# Substitutions in a minibinder against the Obg domain

The target is the Obg domain of the GTPase Obg from Psychrobacter sp.

Target sequence: MRFIDEAIVTVKAGDGGNGIVSFRREKYVPRGGPDGGDGGKGGDVFVVADDNTNTLVDYRYTRRYDAGRGENGHSKNCSGKGADNIYLRVPIGTTIVNNETGEVIGDLTEIGQELLIAKGGDGGLGNTHFKSSTNQAPRKATSGFEGELKELKFELKVV

Starting minibinder, 64 residues: PSLEEKIKELRKRGIDVKQVVKNGKEFLILELREDPDKMKVVPVDKMLEDPNMVKKVVKQLHSQ

The two are predicted to dock like this:
């Protein structure tokens, strides 16, 4: 006789950091050129198969996992730091399903197997990307892109 | 349609298009020619995935 251990989990990948507007400060130059850096990437969310995990019980108690946001850009064309990824440990034999669409995202069948389940948002562009012949000192940058938000079902068949 | 075809359509509709690469990923910077302060950045993969993205971008740029 077989039964299924399952949990519904909300995962939020991190948003990208913003690009910034910044200008170089140079002696005797009234308006320095743009030097605003790009935002960093938001963190991805993975599941990873782990042989020290036998049930999905922890996911019935903690049902929301958020990866970190990427850092905003810095002056001197310095990009913001990307956020760390997060890894949700599941037993071998776990299937990941998008609970909203019914799509099977993947199966975890081997120790250490990783499956990307929510993609972090790309960082925004700093003002250095918007320089043109008609705008040598652009005052525009873009926000980071949103990370994915998904409601997932983790399913484990128990022998 | 191809990315090149989508870029041609954007330019035909009065949108200046610049490609940039960041961390091995491609983006389009899209600026309304008549008002470059009206702009949007779209990842190339999103441009290719959504068949209606050109129309959405044109509408969004004009409504800013």
């Amino acid at each position: 006789m077989r039964f299924i251990d399952e949990a519904i989990v909300t995962v939020k990948a991190g948003d990208g950091g913003n690009g910034i507007v910044s200008f170089r400060r140079e002696k005797y130059v009234p308006r320095g050129g743009p030097d605003g850096g790009d935002g960093g990437k938001g963190g991805d969310v993975f599941v990873v198969a782990d042989d020290n995990t036998n049930t999905l019980v922890d996911y019935r108690y903690t049902r929301r996992y958020d990866a970190g946001r990427g850092e905003n850009g810095h002056s001197k064309n310095c990009s913001g730091k990307g956020a760390d990824n997060i890894y949700l440990r599941v037993p071998i034999g776990t299937t990941i399903v998008n609970n909203e669409t019914g799509e099977v995202i993947g199966d975890l069948t081997e120790i250490g197997q990783e499956l990307l389940i929510a993609k972090g948002g790309d960082g925004g562009l700093g003002n250095t990307h918007f320089k043109s012949s008609t705008n040598q000192a652009p005052r525009k940058a873009t926000s980071g892109f949103e990370g994915e938000l998904k409601e997932l079902k983790f399913e484990l068949k128990v022998v | 349609p191809s990315l090149e075809e989508k870029i041609k359509e954007l330019r035909k509709r009065g949108i200046d298009v610049k490609q940039v690469v960041k961390n091995g990923k491609e983006f389009l910077i899209l600026e309304l020619r008549e008002d470059p302060d009206k702009m949007k950045v779209v990842p190339v993969d999103k441009m290719l995935e959504d068949p209606n993205m050109v129309k959405k971008v044109v509408k969004q740029l004009h409504s800013q």

The site consists mostly of loops, with target H129 and F130 in a helix. Target L125, F130, T142 and F145 offer a largely nonpolar surface, accompanied by acidic D38 and D122 and basic K119 and K140. The binder meets it mainly through three strands, laying F27, I29, M39, V41 and P43 against the nonpolar residues.

All structures here are predicted, and every outcome comes from scoring their interfaces rather than from measurement. Each step modifies the current lead, initially the starting design.

## Step 1: V21E

V21E leaves the calculation essentially indifferent. Neither valine nor glutamate at this strand 1 position holds a steady contact with the target, which probably explains why the added charge matters little. The substitution is not kept.

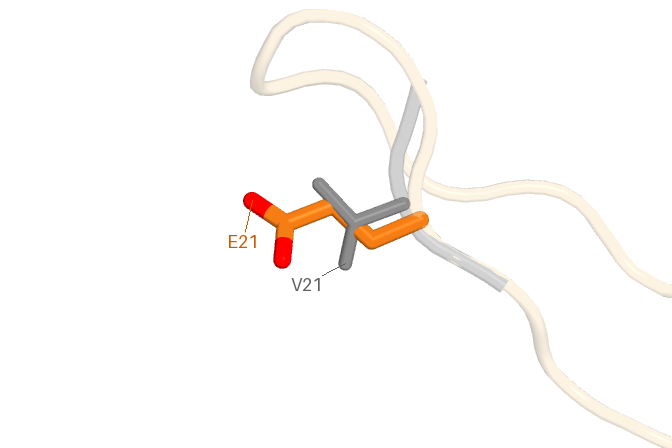
V21E, with the old side chain gray and the new one orange; target residues, blue in close-ups, are too distant to appear. In every panel, a dashed line is a polar contact in that particular model; the discussion ignores those that don't recur across predictions.

## Step 2: K22L and I29E

The pair K22L and I29E is disfavored by the calculation. In the current lead, K22 on strand 1 lies against target D38 and hydrogen-bonds to the backbone of target G39 and G123, while I29 on strand 2 covers target L125 and F130. The variant cannot be placed reliably. Leucine cannot make those hydrogen bonds, and glutamate brings charge to a nonpolar patch, so either could be responsible.

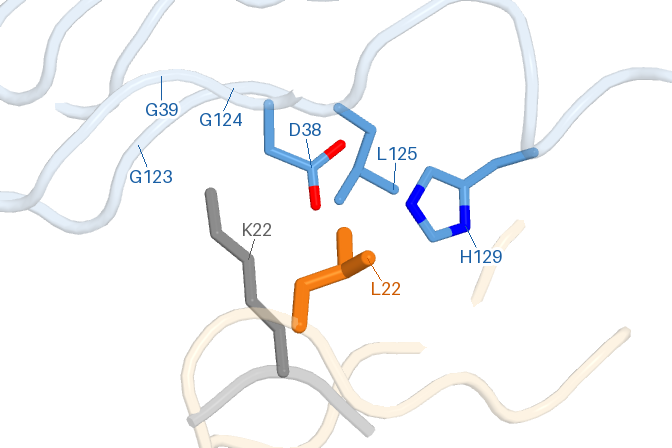
K22L, overlaid on the earlier design's pose, near target D38, G39 and G123.

## Step 3: I29V and V41A

The calculation disfavors I29V with V41A. Binder V41, on strand 3, normally touches target L125, T142 and F145, sharing L125 with binder I29. With both side chains shortened, no dependable binding arrangement emerges. Reduced nonpolar coverage is a plausible cause, though the two effects cannot be separated.

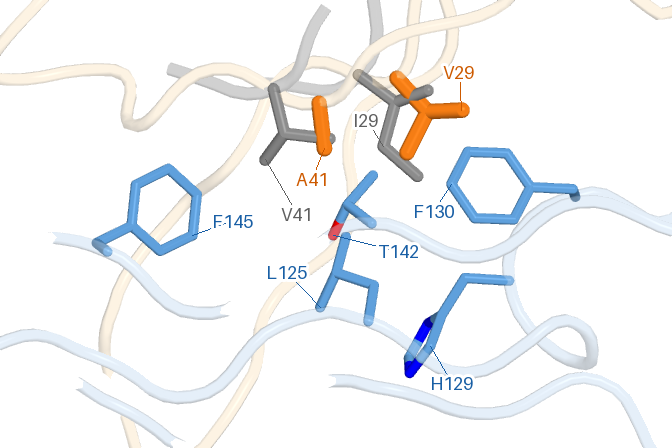
I29V and V41A beside target L125, F130, T142 and F145.

## Step 4: V41Q

V41Q alone is disfavored. The compact valine that met target L125, T142 and F145 becomes a longer, polar residue, and the binder's placement turns uncertain. An amide may be costly to bury against this surface.

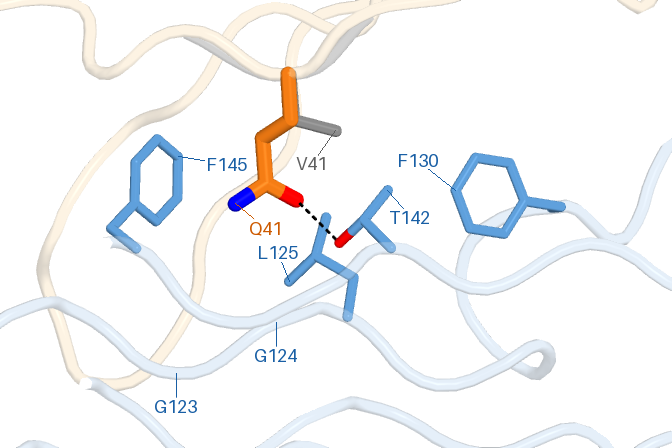
V41Q with target L125, T142 and F145.

## Step 5: K22E and K25N

Together, K22E and K25N are disfavored by the calculation. Binder K25, on strand 2, forms a salt bridge with target D122, though it also sits near the like charge of target K119. Asparagine cannot keep that bridge, and glutamate at 22 would put an acid beside target D38. Both explanations are inferences, since the modelled complex is unreliable.

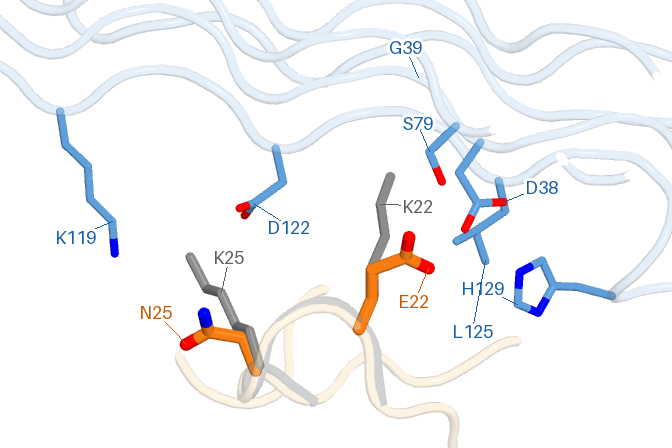
K22E and K25N, superimposed on the earlier design's pose, with target D38, K119 and D122.

## Step 6: K18H and K25E

Combining K18H with K25E is disfavored, so the starting design remains the current lead. K18, on strand 1, hydrogen-bonds to the backbone of target H129, which a shorter histidine might not reach. Glutamate at 25 could attract target K119 but repel target D122. The prediction offers no trustworthy geometry for checking either idea.

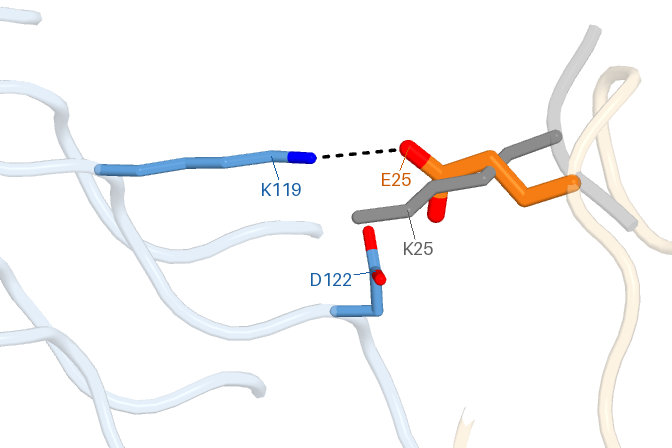
K25E near target K119 and D122.

## Step 7: N23Q and M39F

N23Q with M39F is favored by the calculation, and both enter the current lead. Binder loop residue 23 goes from having no stable contact to grazing target K41 and S79. On strand 3, methionine touched target F130, K140 and T142, and phenylalanine retains F130 and K140. Binder K22 also settles against target G123 and L125. An aromatic ring may suit target F130 and the aliphatic stem of K140, but neither substitution is tested alone.

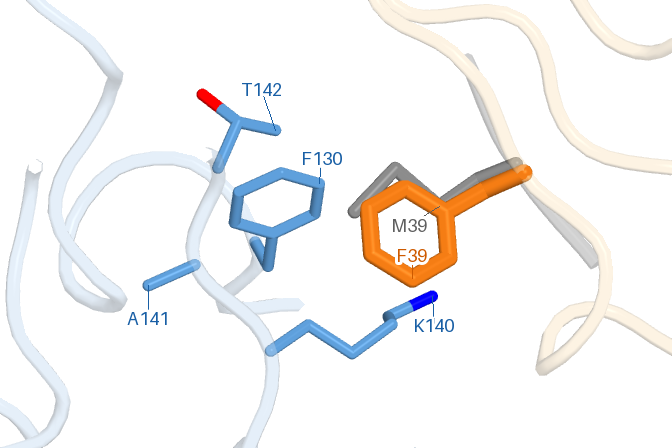
M39F among target F130, K140, A141 and T142.

## Step 8: K22H and P43W

The calculation disfavors K22H paired with P43W. Histidine stays against target D38 and L125 and hydrogen-bonds to D38 and the G123 backbone, but gives up lysine's bond to target G39. On strand 3, tryptophan keeps proline's contact with target F145 and adds packing and a hydrogen bond to target D122. These contacts do not readily explain the result; added bulk or the loss of proline's rigidity might contribute.

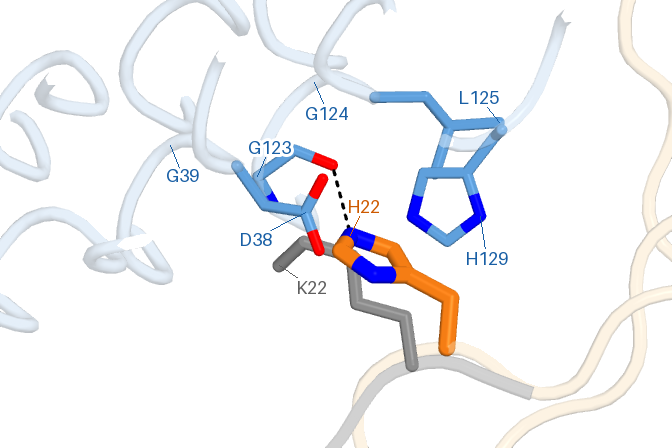
K22H with target D38, G39, G123 and L125.

## Step 9: V21E and V41A

V21E plus V41A is favored, and both are carried forward. E21 only brushes target H129, while alanine keeps target L125 and T142 but loses F145. Elsewhere, binder K18 gains a hydrogen bond to the target K131 backbone, binder V20 meets target H129, and binder F27 reaches target L125.

A smaller residue at 41 may let the strands sit closer. Still, V21E was neutral only in an earlier background, so the credit stays with the pair. V41A was disfavored alongside I29V, which suggests that its surroundings matter.

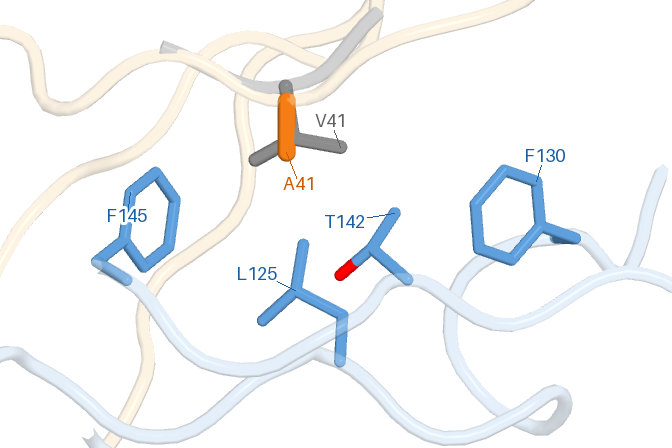
V41A beside target L125, F130, T142 and F145.

## Step 10: K22R and A41Q

K22R and A41Q are jointly disfavored by the calculation. Arginine keeps the bond to target G39 and adds a salt bridge with target D38. Glutamine regains target F145 and hydrogen-bonds to target T142. However, the contacts just gained by binder K18, V20 and F27 disappear. Larger side chains may make attractive local interactions while holding the rest of the sheet away.

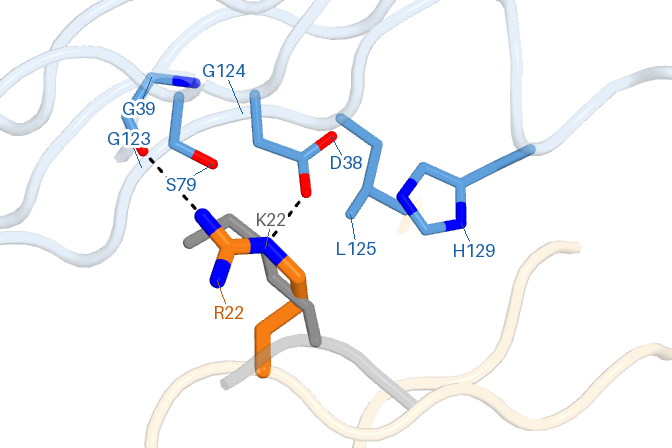
K22R near target D38, G39 and L125.

## Step 11: F27D and I29M

The calculation strongly disfavors F27D with I29M. In the current lead, F27 on strand 2 spans target D122, L125 and F145, and I29 touches target L125, H129 and F130. The variant finds no credible placement. Aspartate replaces a broad nonpolar ring with a charge near acidic D122, a likely penalty, although flexible methionine may also fit less well than isoleucine.

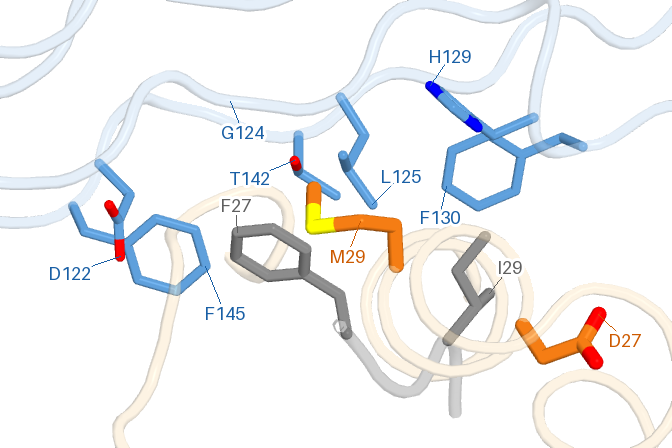
F27D and I29M, mapped onto the earlier design's pose, with target D122, L125, F130 and F145.

## Step 12: K22S

On its own, K22S is strongly favored by the calculation and joins the current lead. Lysine's packing against target D38, G123 and L125 gives way to a serine hydrogen bond with D38. The target G39 backbone, previously bonded to lysine, now pairs with binder Q23. A small polar residue seems to satisfy D38 while leaving room for the adjacent binder loop. Histidine also bonded to D38 in step 8, so size may matter as well as the bond.

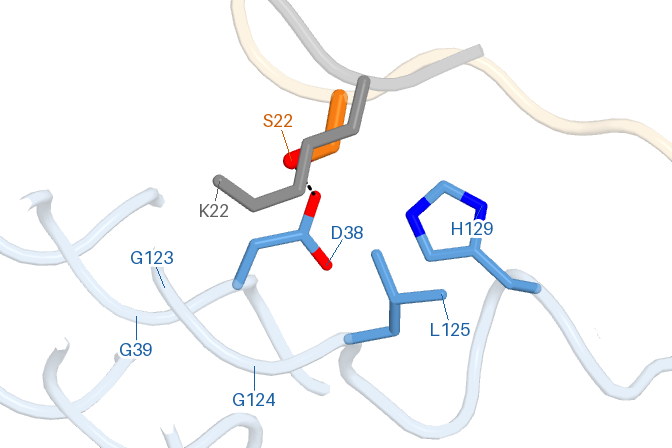
K22S with target D38, G39, G123 and L125.

## Step 13: V20T and K25N

V20T with K25N makes little difference to the calculation, and neither is retained. On strand 1, threonine preserves valine's contact with target H129 and adds a hydrogen bond to it. Asparagine only skims target D122, losing the salt bridge but also the repulsion from target K119. Gains and losses may cancel, or each may be small.

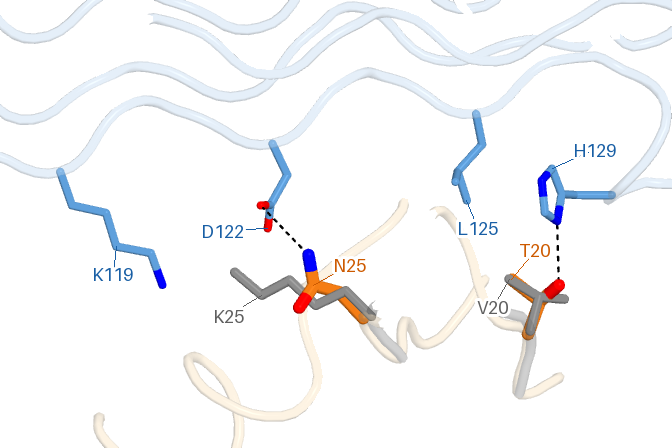
V20T and K25N with target K119, D122, L125 and H129.

## Step 14: K25M and F27I

The combination of K25M and F27I is heavily disfavored. Methionine touches target D122 without a salt bridge, while isoleucine keeps target L125 and F145 but no longer reaches D122. Binder K18 loses its bond to target K131, although binder V20 and A41 pick up target L125 and F145, respectively. Since losing the bridge was tolerated in step 13, suspicion falls on the missing ring, but F27I is not isolated.

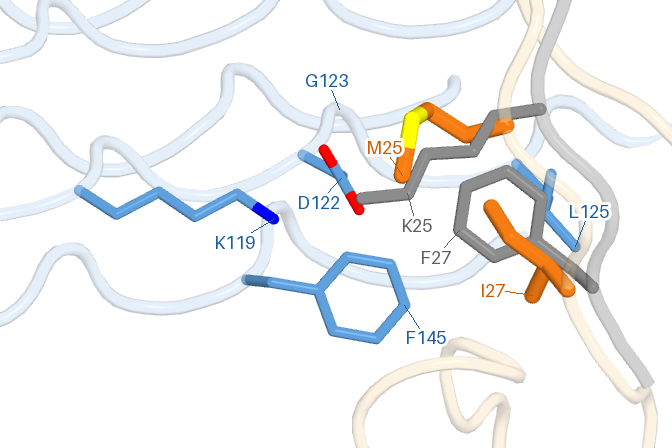
K25M and F27I beside target K119, D122, L125 and F145.

## Step 15: I29F

I29F is strongly disfavored by the calculation. The ring keeps target F130 and reaches T142, but abandons L125 and H129. Binder F39 loses target F130, and binder K18 loses target K131; a new contact between binder V20 and target L125 does not compensate. The bulkier side chain apparently disrupts its neighbors' packing, so hydrophobicity alone seems insufficient here.

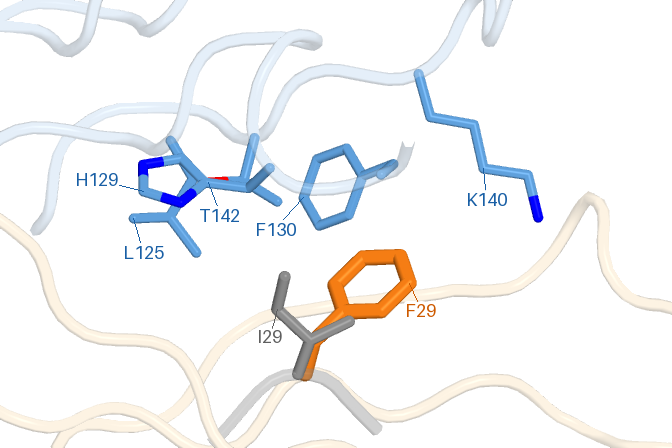
I29F among target L125, H129, F130 and T142.

## Step 16: E21K

E21K is neither favored nor disfavored, and glutamate stays. Both side chains make only glancing contact with target H129. As in step 1, charge at binder position 21 appears unimportant.

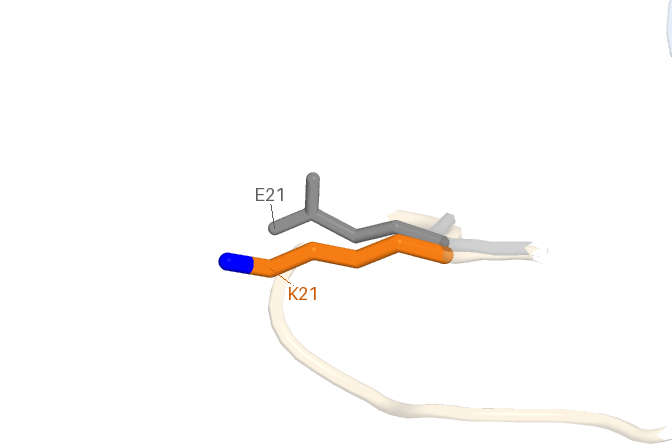
E21K, with no target residue near enough to be drawn.

## The resulting design

The best design overall comes from step 12 and carries V21E, K22S, N23Q, M39F and V41A. The calculation strongly favors it over the start, and its interface is predicted with confidence.

Final sequence: PSLEEKIKELRKRGIDVKQVESQGKEFLILELREDPDKFKAVPVDKMLEDPNMVKKVVKQLHSQ

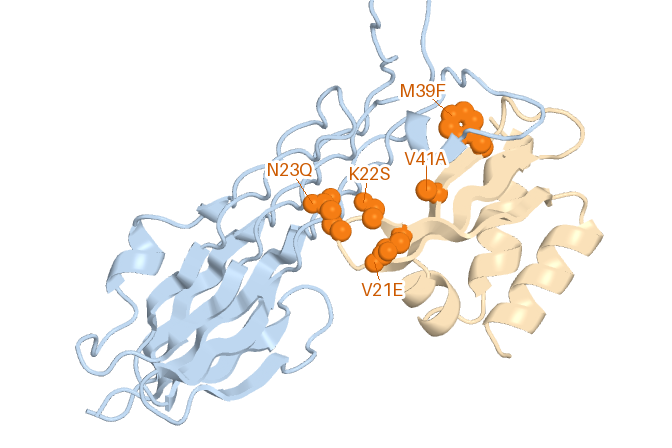
The final complex, with the target pale blue, the binder pale orange and side chains that differ from the start as orange spheres.

## What this target wants from a binder

The predictions favor a closely fitted nonpolar face over target L125, F130, T142 and F145. On the binder, that means an aromatic ring at 27 and isoleucine at 29, supported by F39, a small A41 and P43. The evidence for isoleucine includes a single substitution, whereas F27, F39, A41 and P43 are judged from paired changes.

Around that face, the clearest predicted gain is a small hydrogen-bonding serine at 22 facing target D38, with binder Q23 engaging the target G39 backbone. Binder K18 bonds to the backbone of target H129 and K131. Binder E31 and P36 engage target K140, though neither is varied. Position 21 accepts either charge, and the salt bridge from binder K25 appears dispensable, at least alongside V20T.

The predictions argue against phenylalanine at 29 and glutamine at 41 and, less directly, against acids at 22, 25, 27 or 29 and bulky residues at 22. An extra local contact is not expected to improve binding if it costs the fit of the neighboring strands.